Biochemist: The target is the gammaproteobacterial toxin CcdB: MAQFDVYRNPSSKTNKAYPFLVDVQNSVIDQLATRLVVPLTKNKTKNSLYMKNLTPEIELEGETYLFLTQQLSSIPDDVLKDCIGSLAQSRELLIDAIDFAITGL

The starting design is a 66-residue minibinder: SNLSPATAIVLSTILGTLVLRIQRVKDPKVVEAAERIAQEAASAIKNGESPERIVALLNEILRILN

Structure prediction before any mutation:
């Protein structure tokens, strides 16, 4: 598993709202039993969750999603099983969003 | 071990968040120092060491990054 790999959300309680989880764990701490993830939600026309620098838009499987940086959370690594792709090509966009959430810049 | 599972999750989340800040640091000496302490903190969490020691390591990362 690598930073910015994308997984299907395994939780039946939340996967309708958040169908995918993006692994954002830095490899320096890969030995931890948990990983930091950021959920994706479908970008709806309401855009009430959209904030340009904080919740960037990404494309996945022909659909537009929001990267919900403020919903970053830690989950056990053994529940991340269904990898469907990677957002590594968007690394700078996602790192900018994470940095903005942490520092406000 | 001196570390409950719930506390380990909280400390791992804080560590993971601090380590994400390293990705934007331009000074390689600061990066090297912060990464070394982060690896020590991750090892301490994995080994179930005391929360007080782990928090001290996290505070040192924060000091280096601020």
């Amino acid at each position: 598993m690598a930073q910015f790999d994308v997984y299907r959300n395994p939780s039946s309680k939340t996967n309708k709202a958040y169908p995918f989880l993006v692994d954002v764990q830095n490899s320096v701490i890969d030995q931890l039993a948990t990983r930091l993830v950021v959920p994706l939600t479908k970008n709806k026309t309401k855009n009430s969750l959209y904030m340009k620098n904080l919740t960037p838009e990404i494309e996945l499987e022909g659909e537009t999603y929001l990267f919900l940086t403020q919903q970053l959370s830690s989950i056990p690594d053994d529940v991340l099983k269904d990898c469907i792709g990677s957002l590594a090509q968007s690394r700078e966009l996602l790192i900018d969003a994470i940095d903005f959430a942490i520092t406000g810049l | 071990s001196n570390l409950s599972p719930a506390t380990a999750i909280v400390l791992s989340t804080i560590l993971g968040t601090l380590v994400l800040r390293i990705q934007r640091v331009k000074d390689p000496k600061v990066v090297e120092a912060a990464e070394r302490i982060a690896q020590e903190a991750a090892s301490a969490i994995k080994n179930g060491e005391s929360p007080e020691r782990i928090v001290a390591l996290l505070n040192e990362i924060l000091r280096i990054l601020n």

Where do they meet?

Structural biologist: Binder helix 1 crosses a hydrophobic patch that includes target I95, I98 and I102, beside the acidic D96 and D99. Helix 2 covers the target loop carrying V28, I29, Q31 and L32. All structures and binding effects here are computed, not measured.

Biochemist: Does the L20->R + S43->Q variant show enhanced predicted affinity over the start, our incumbent?

Structural biologist: No, greatly diminished. Binder L20 nestles among target V24, L36, I98 and I102, while binder S43 grazes target Q31. The variant cannot be placed reliably. Burying a charge in that greasy patch is the likely problem, though neither swap is isolated.

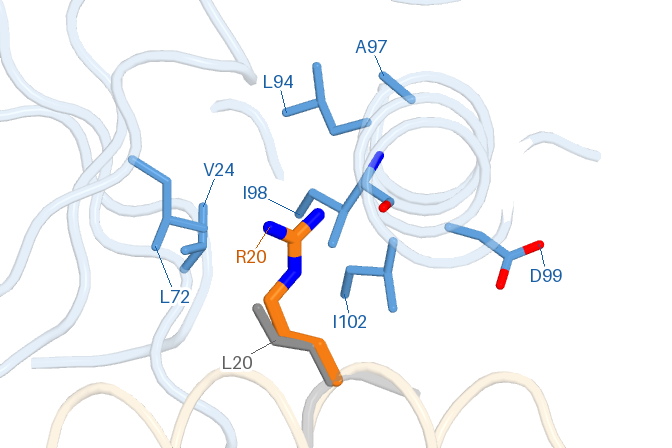
L20->R laid onto the earlier pose, with the old side chain gray, the new one orange and target residues, including V24, I98 and I102, blue. In every panel, a dashed line is a polar contact in that particular model; the text goes by what most predictions agree on, which may be fewer bonds.

Biochemist: Tell me whether S12->K + R24->K + V55->I affects binding.

Structural biologist: It doesn't appear to in the prediction. Binder K12 meets target L32 and T34 more fully than serine does, and binder K24 and R21 gain salt bridges to target D99. However, binder L20 loses target L36, and position 55 stays off the interface. Added contacts need not mean improvement, and the incumbent stays.

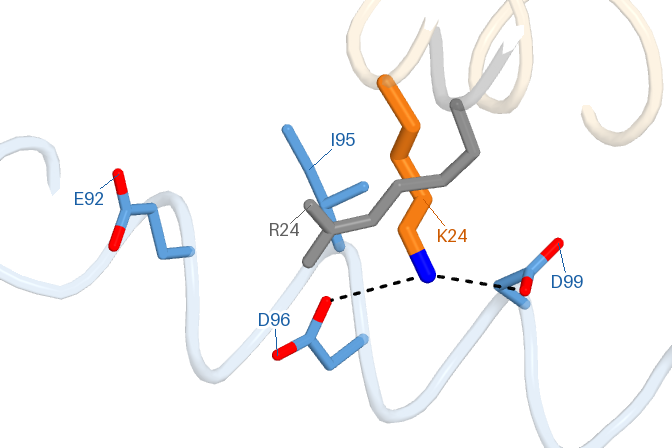
R24->K beside target I95, D96 and D99.

Biochemist: Does G16->I + Q23->S reduce the modelled affinity?

Structural biologist: Yes, it is predicted to fall sharply, with no dependable pose. Binder G16 lies just against target I29 and L36, so isoleucine may not fit. Serine is also probably too short to keep binder Q23's hydrogen bonds to target Q3 and N26.

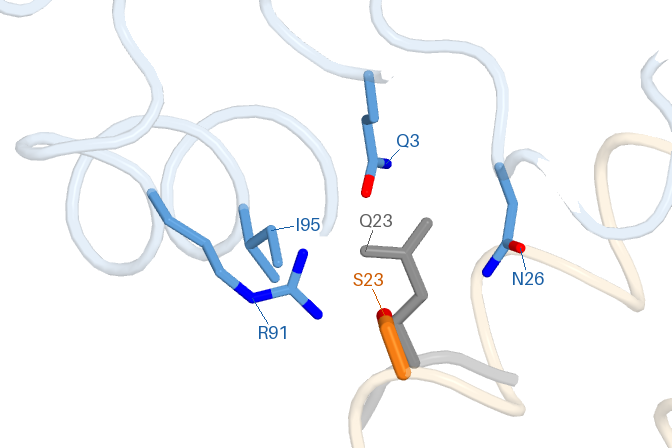
Q23->S with target Q3, N26 and I95.

Biochemist: Is predicted binding lower or higher after Q39->R + A42->K?

Structural biologist: Much lower. In the incumbent, Q39 rests on target V28, and A42 tucks among target I29, Q31 and L32. The variant's placement is uncertain, but a long, charged lysine plausibly overfills alanine's niche.

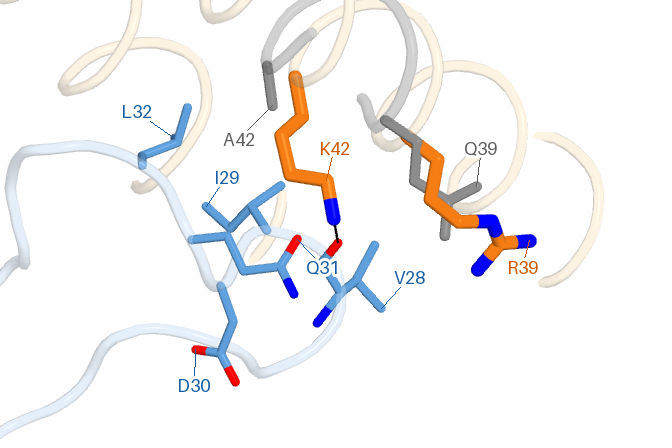
A42->K and Q39->R with target V28, I29, Q31 and L32.

Biochemist: Tag L15->A + S43->V + K46->A as better, worse or a tie.

Structural biologist: Worse, as modelled. Binder L15 leans on target I29, which alanine hardly reaches. Position 43 still brushes target Q31, while position 46 loses its faint contact there. Reduced hydrophobic cover of the loop is a reasonable explanation.

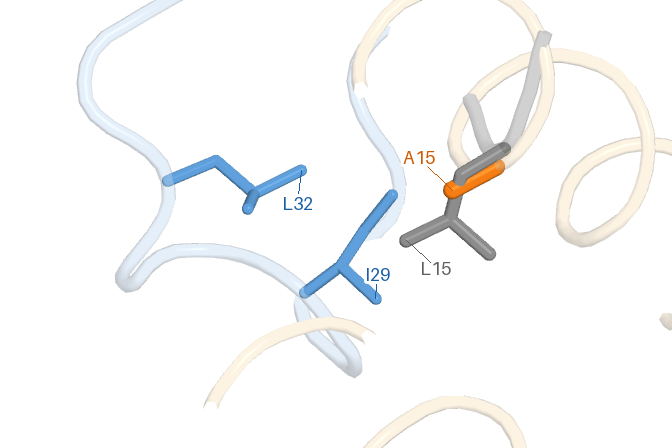
L15->A near target I29 and L32.

Biochemist: Would L15->M + A38->M + I45->M strengthen the grip?

Structural biologist: No, the predicted grip is far weaker, and no clear pose emerges. Binder L15 and I45 normally meet target I29 and L32 respectively, with binder A38 skimming target V28 and I29. Methionine is hydrophobic too, so I suspect shape, especially the added bulk at 38.

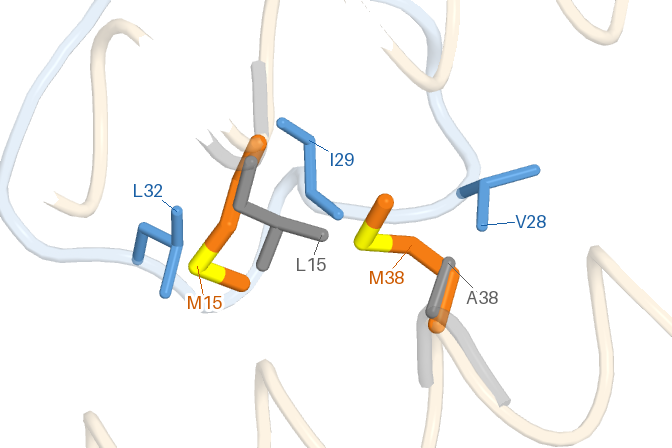
L15->M and A38->M with target V28, I29 and L32.

Biochemist: Does S12->I + Q23->T + R24->L show enhanced computed affinity over the incumbent?

Structural biologist: No, diminished. Binder I12 settles against target L32 and T34, but T23 gives up the hydrogen bonds to target Q3 and N26, and L24 cannot form the salt bridge to target D96. Those polar losses seem to outweigh the new packing.

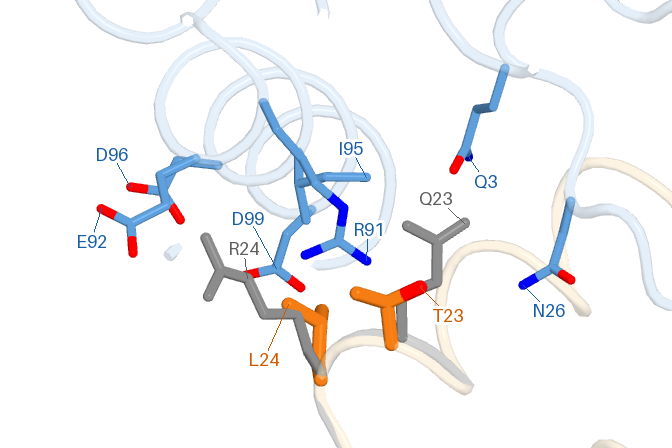
R24->L and Q23->T with target Q3, N26, D96 and D99.

Biochemist: Tell me whether L20->I + R24->K affects binding.

Structural biologist: It seems to: predicted binding improves greatly, and this becomes the incumbent. Of leucine's hydrophobic partners, binder I20 keeps only target I98. Binder K24 bridges to target D99 as well as D96, and binder R21 also pairs with D99. Binder V19 gains target V28 and a backbone hydrogen bond to target N26, which loses its bond to binder Q23.

The same gains appear in the earlier tie containing K24, so they don't explain the jump alone. Isoleucine's branched shape may seat the helix better, but that is an inference.

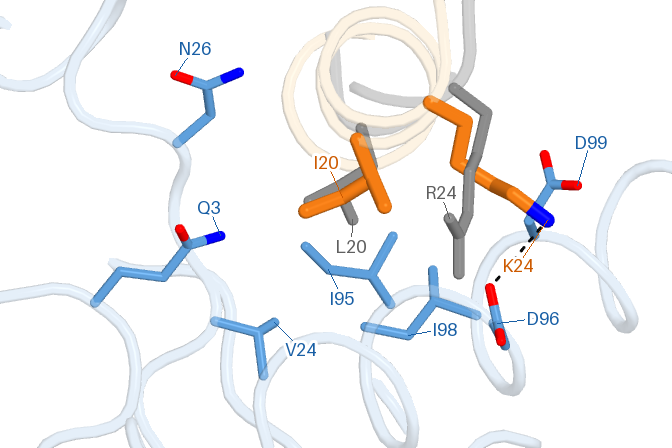
L20->I and R24->K with target V24, D96, I98 and D99.

Biochemist: Does E35->Y + A42->S reduce the expected affinity?

Structural biologist: Yes, the predicted drop is large. Both positions keep their loop contacts, while Y35 adds a hydrogen bond to target N26 and S42 adds one to target Q31. Binder Q39 loses a backbone hydrogen bond to that same Q31. The contacts don't readily explain such a drop, though burying serine's hydroxyl may be costly.

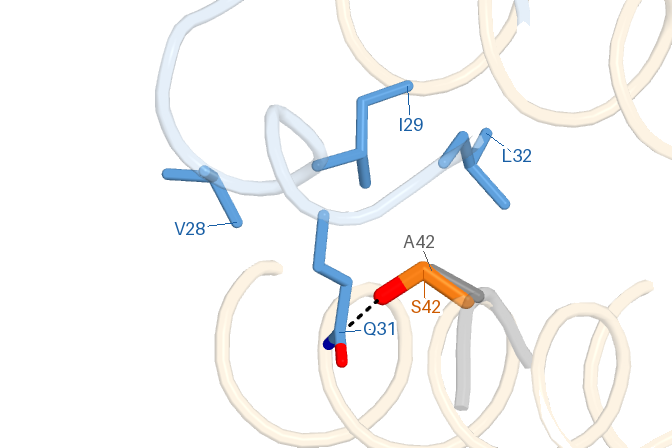
A42->S among target I29, Q31 and L32.

Biochemist: Is modelled binding lower or higher after I9->L + V10->R + Q39->R?

Structural biologist: Far lower, without a trustworthy pose. In the incumbent, I9 grazes target S74, V10 has no lasting target contact, and Q39 meets target V28 and Q31. A charge at 10 might disturb the binder's own fold, but the contacts single out no culprit.

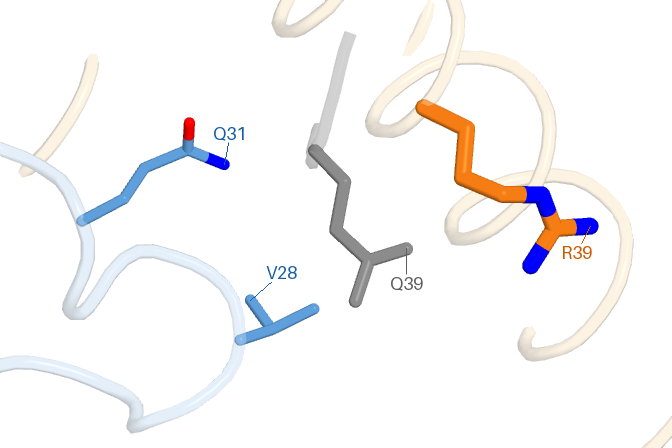
Q39->R laid onto the earlier pose, near target V28 and Q31.

Biochemist: Better, worse or a tie for G16->L + A38->V + I45->D?

Structural biologist: Far worse in the prediction, and the binder finds no settled position. Its G16 and A38 both lie close to target I29, where larger side chains may hold the helices away. Aspartate at 45 also puts a charge where isoleucine covers target L32.

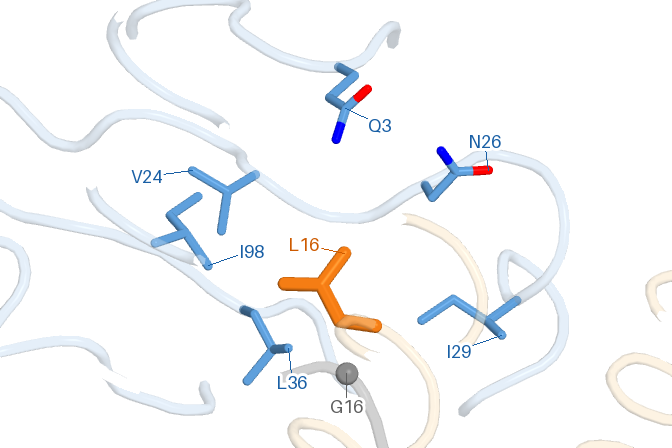
G16->L with target V24, I29 and L36.

Biochemist: Would T17->W + R21->H strengthen the grip?

Structural biologist: No, it is expected to weaken. Binder W17 keeps target I102, adds A101 and hydrogen-bonds to the target backbone at I98. Binder H21 trades the salt bridge to target D99 for a hydrogen bond and loses target I102 and T103. Arginine's reach and charge may matter more than tryptophan's extra surface.

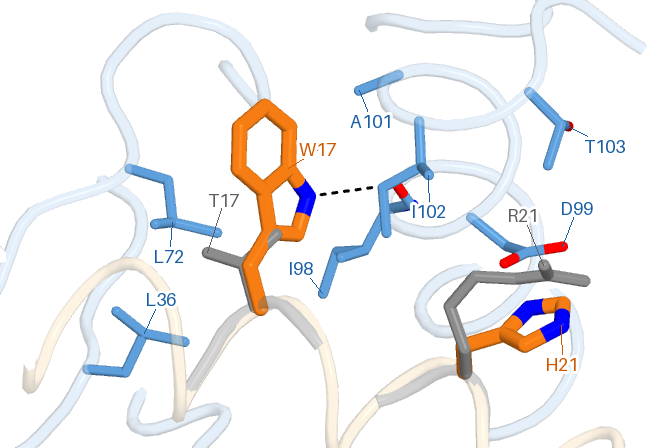
T17->W and R21->H with target I98, D99, A101 and I102.

Biochemist: Does I20->W + Q39->F + S43->H show enhanced predicted affinity?

Structural biologist: No, severely diminished, and the pose is unresolved. Tryptophan may be too large for the space where binder I20 meets target I98. The other swaps add rings near target V28 and Q31, so crowding there could contribute.

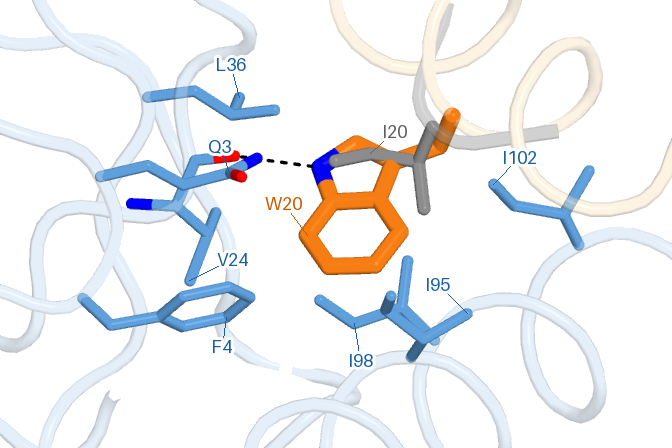
I20->W with target V24, L36, I98 and I102.

Biochemist: Tell me whether V19->Q + A38->Y affects binding.

Structural biologist: It seems to: computed binding weakens drastically, with no credible placement. Binder V19 fits against target N26, V28 and I29, with binder A38 near the same stretch. Glutamine adds polarity to a largely hydrophobic contact and tyrosine adds bulk, so either could be responsible.

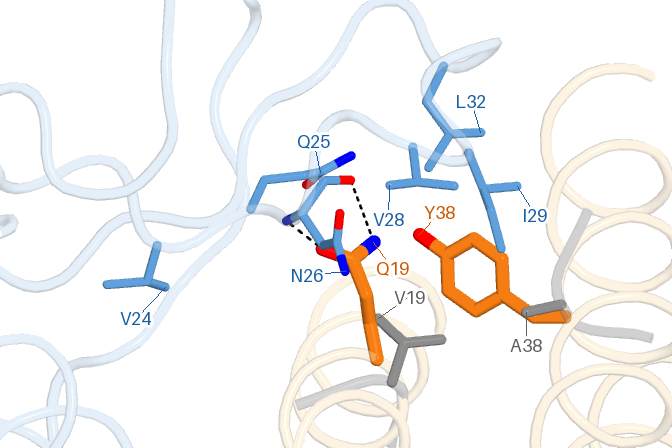
V19->Q and A38->Y with target N26, V28 and I29.

Biochemist: Does V10->E + I37->V + Q39->R reduce the predicted affinity?

Structural biologist: Yes, by a lot. Binder positions 10 and 37 remain off the interface. R39 only skims target V28 and lacks glutamine's backbone hydrogen bond to target Q31. Binder V19 also loses target V28 and its hydrogen bond to target N26, suggesting a shift in seating.

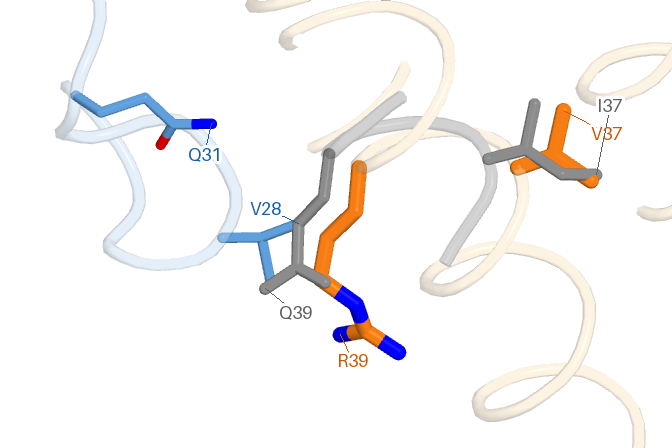
Q39->R and I37->V with target V28 and Q31.

Biochemist: Is computed binding lower or higher after I37->V + Q39->R + L62->R?

Structural biologist: Higher, and all three swaps join the incumbent. Binder R39 stays against target V28, though the backbone bond to target Q31 goes. Neither V37 nor R62, on binder helix 3, steadily touches the target, so the contacts leave the gain unexplained. Since R39 is tolerated here, its earlier failures more plausibly reflect companion swaps, such as lysine at 42 or a charge at 10.

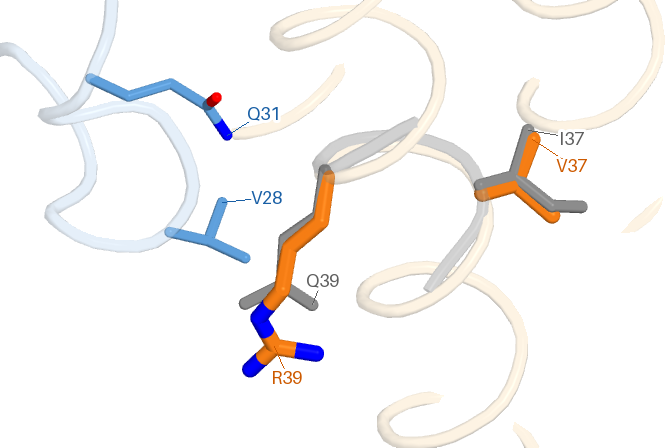
Q39->R and I37->V, shown with target V28 and Q31.

Biochemist: Tag T17->L + Q23->E + R36->K as better, worse or a tie.

Structural biologist: Worse by prediction, so the incumbent stays. Binder L17 meets target L72 and I102 just as threonine does, and binder K36 is off the interface. E23 gains a salt bridge to target R91 and a hydrogen bond to target N26. Meanwhile, binder V19 loses its bond to N26 and its contact with target V28, and binder K24 loses its bridge to target D99. The new pairing may pull the helix out of line.

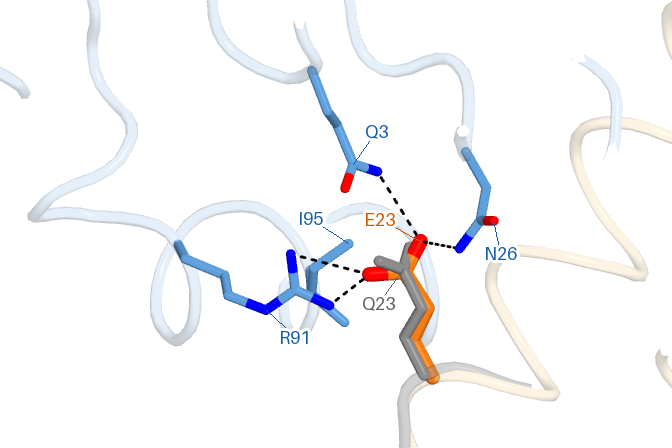
Q23->E with target Q3, N26, R91 and I95.

Biochemist: Which design is best overall?

Structural biologist: The one carrying L20->I + R24->K + I37->V + Q39->R + L62->R, which has a confidently modelled interface and is predicted to bind far better than the start: SNLSPATAIVLSTILGTLVIRIQKVKDPKVVEAAERVAREAASAIKNGESPERIVALLNEIRRILN

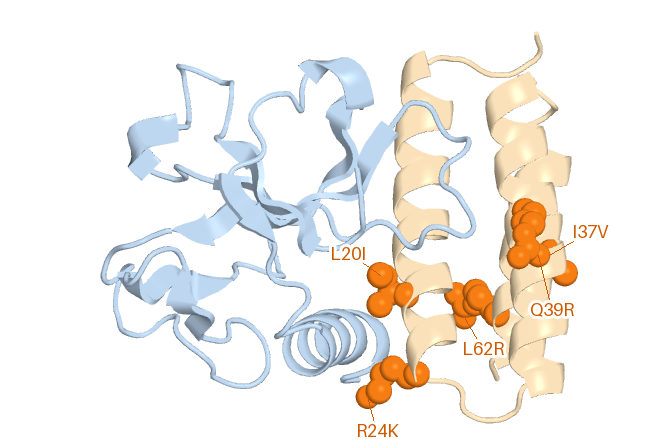
The final complex, with the target pale blue, the binder pale orange and side chains that differ from the start as orange spheres.

Biochemist: So what does CcdB want from a binder?

Structural biologist: The swaps come in groups, so individual preferences are inferred. On helix 1, the predictions favor moderately sized hydrophobic residues: I20 against target I98, with L15 and V19 against the loop around target I29. They favor polar partners alongside: Q23 bonding to target Q3, a positive K24 by target D96 and D99, and a long R21 reaching target I102 and T103. Binder T13 bonds to target S74, and binder T17 meets target L72 and I102.

On helix 2, they favor a small A42 and a hydrophobic I45 by target L32, with binder E35 and R39 resting on target V28. They disfavor variants with bulk at binder positions 16, 38 or 42, charge at 10, 20 or 45, a large ring at 20 or a polar residue at 19.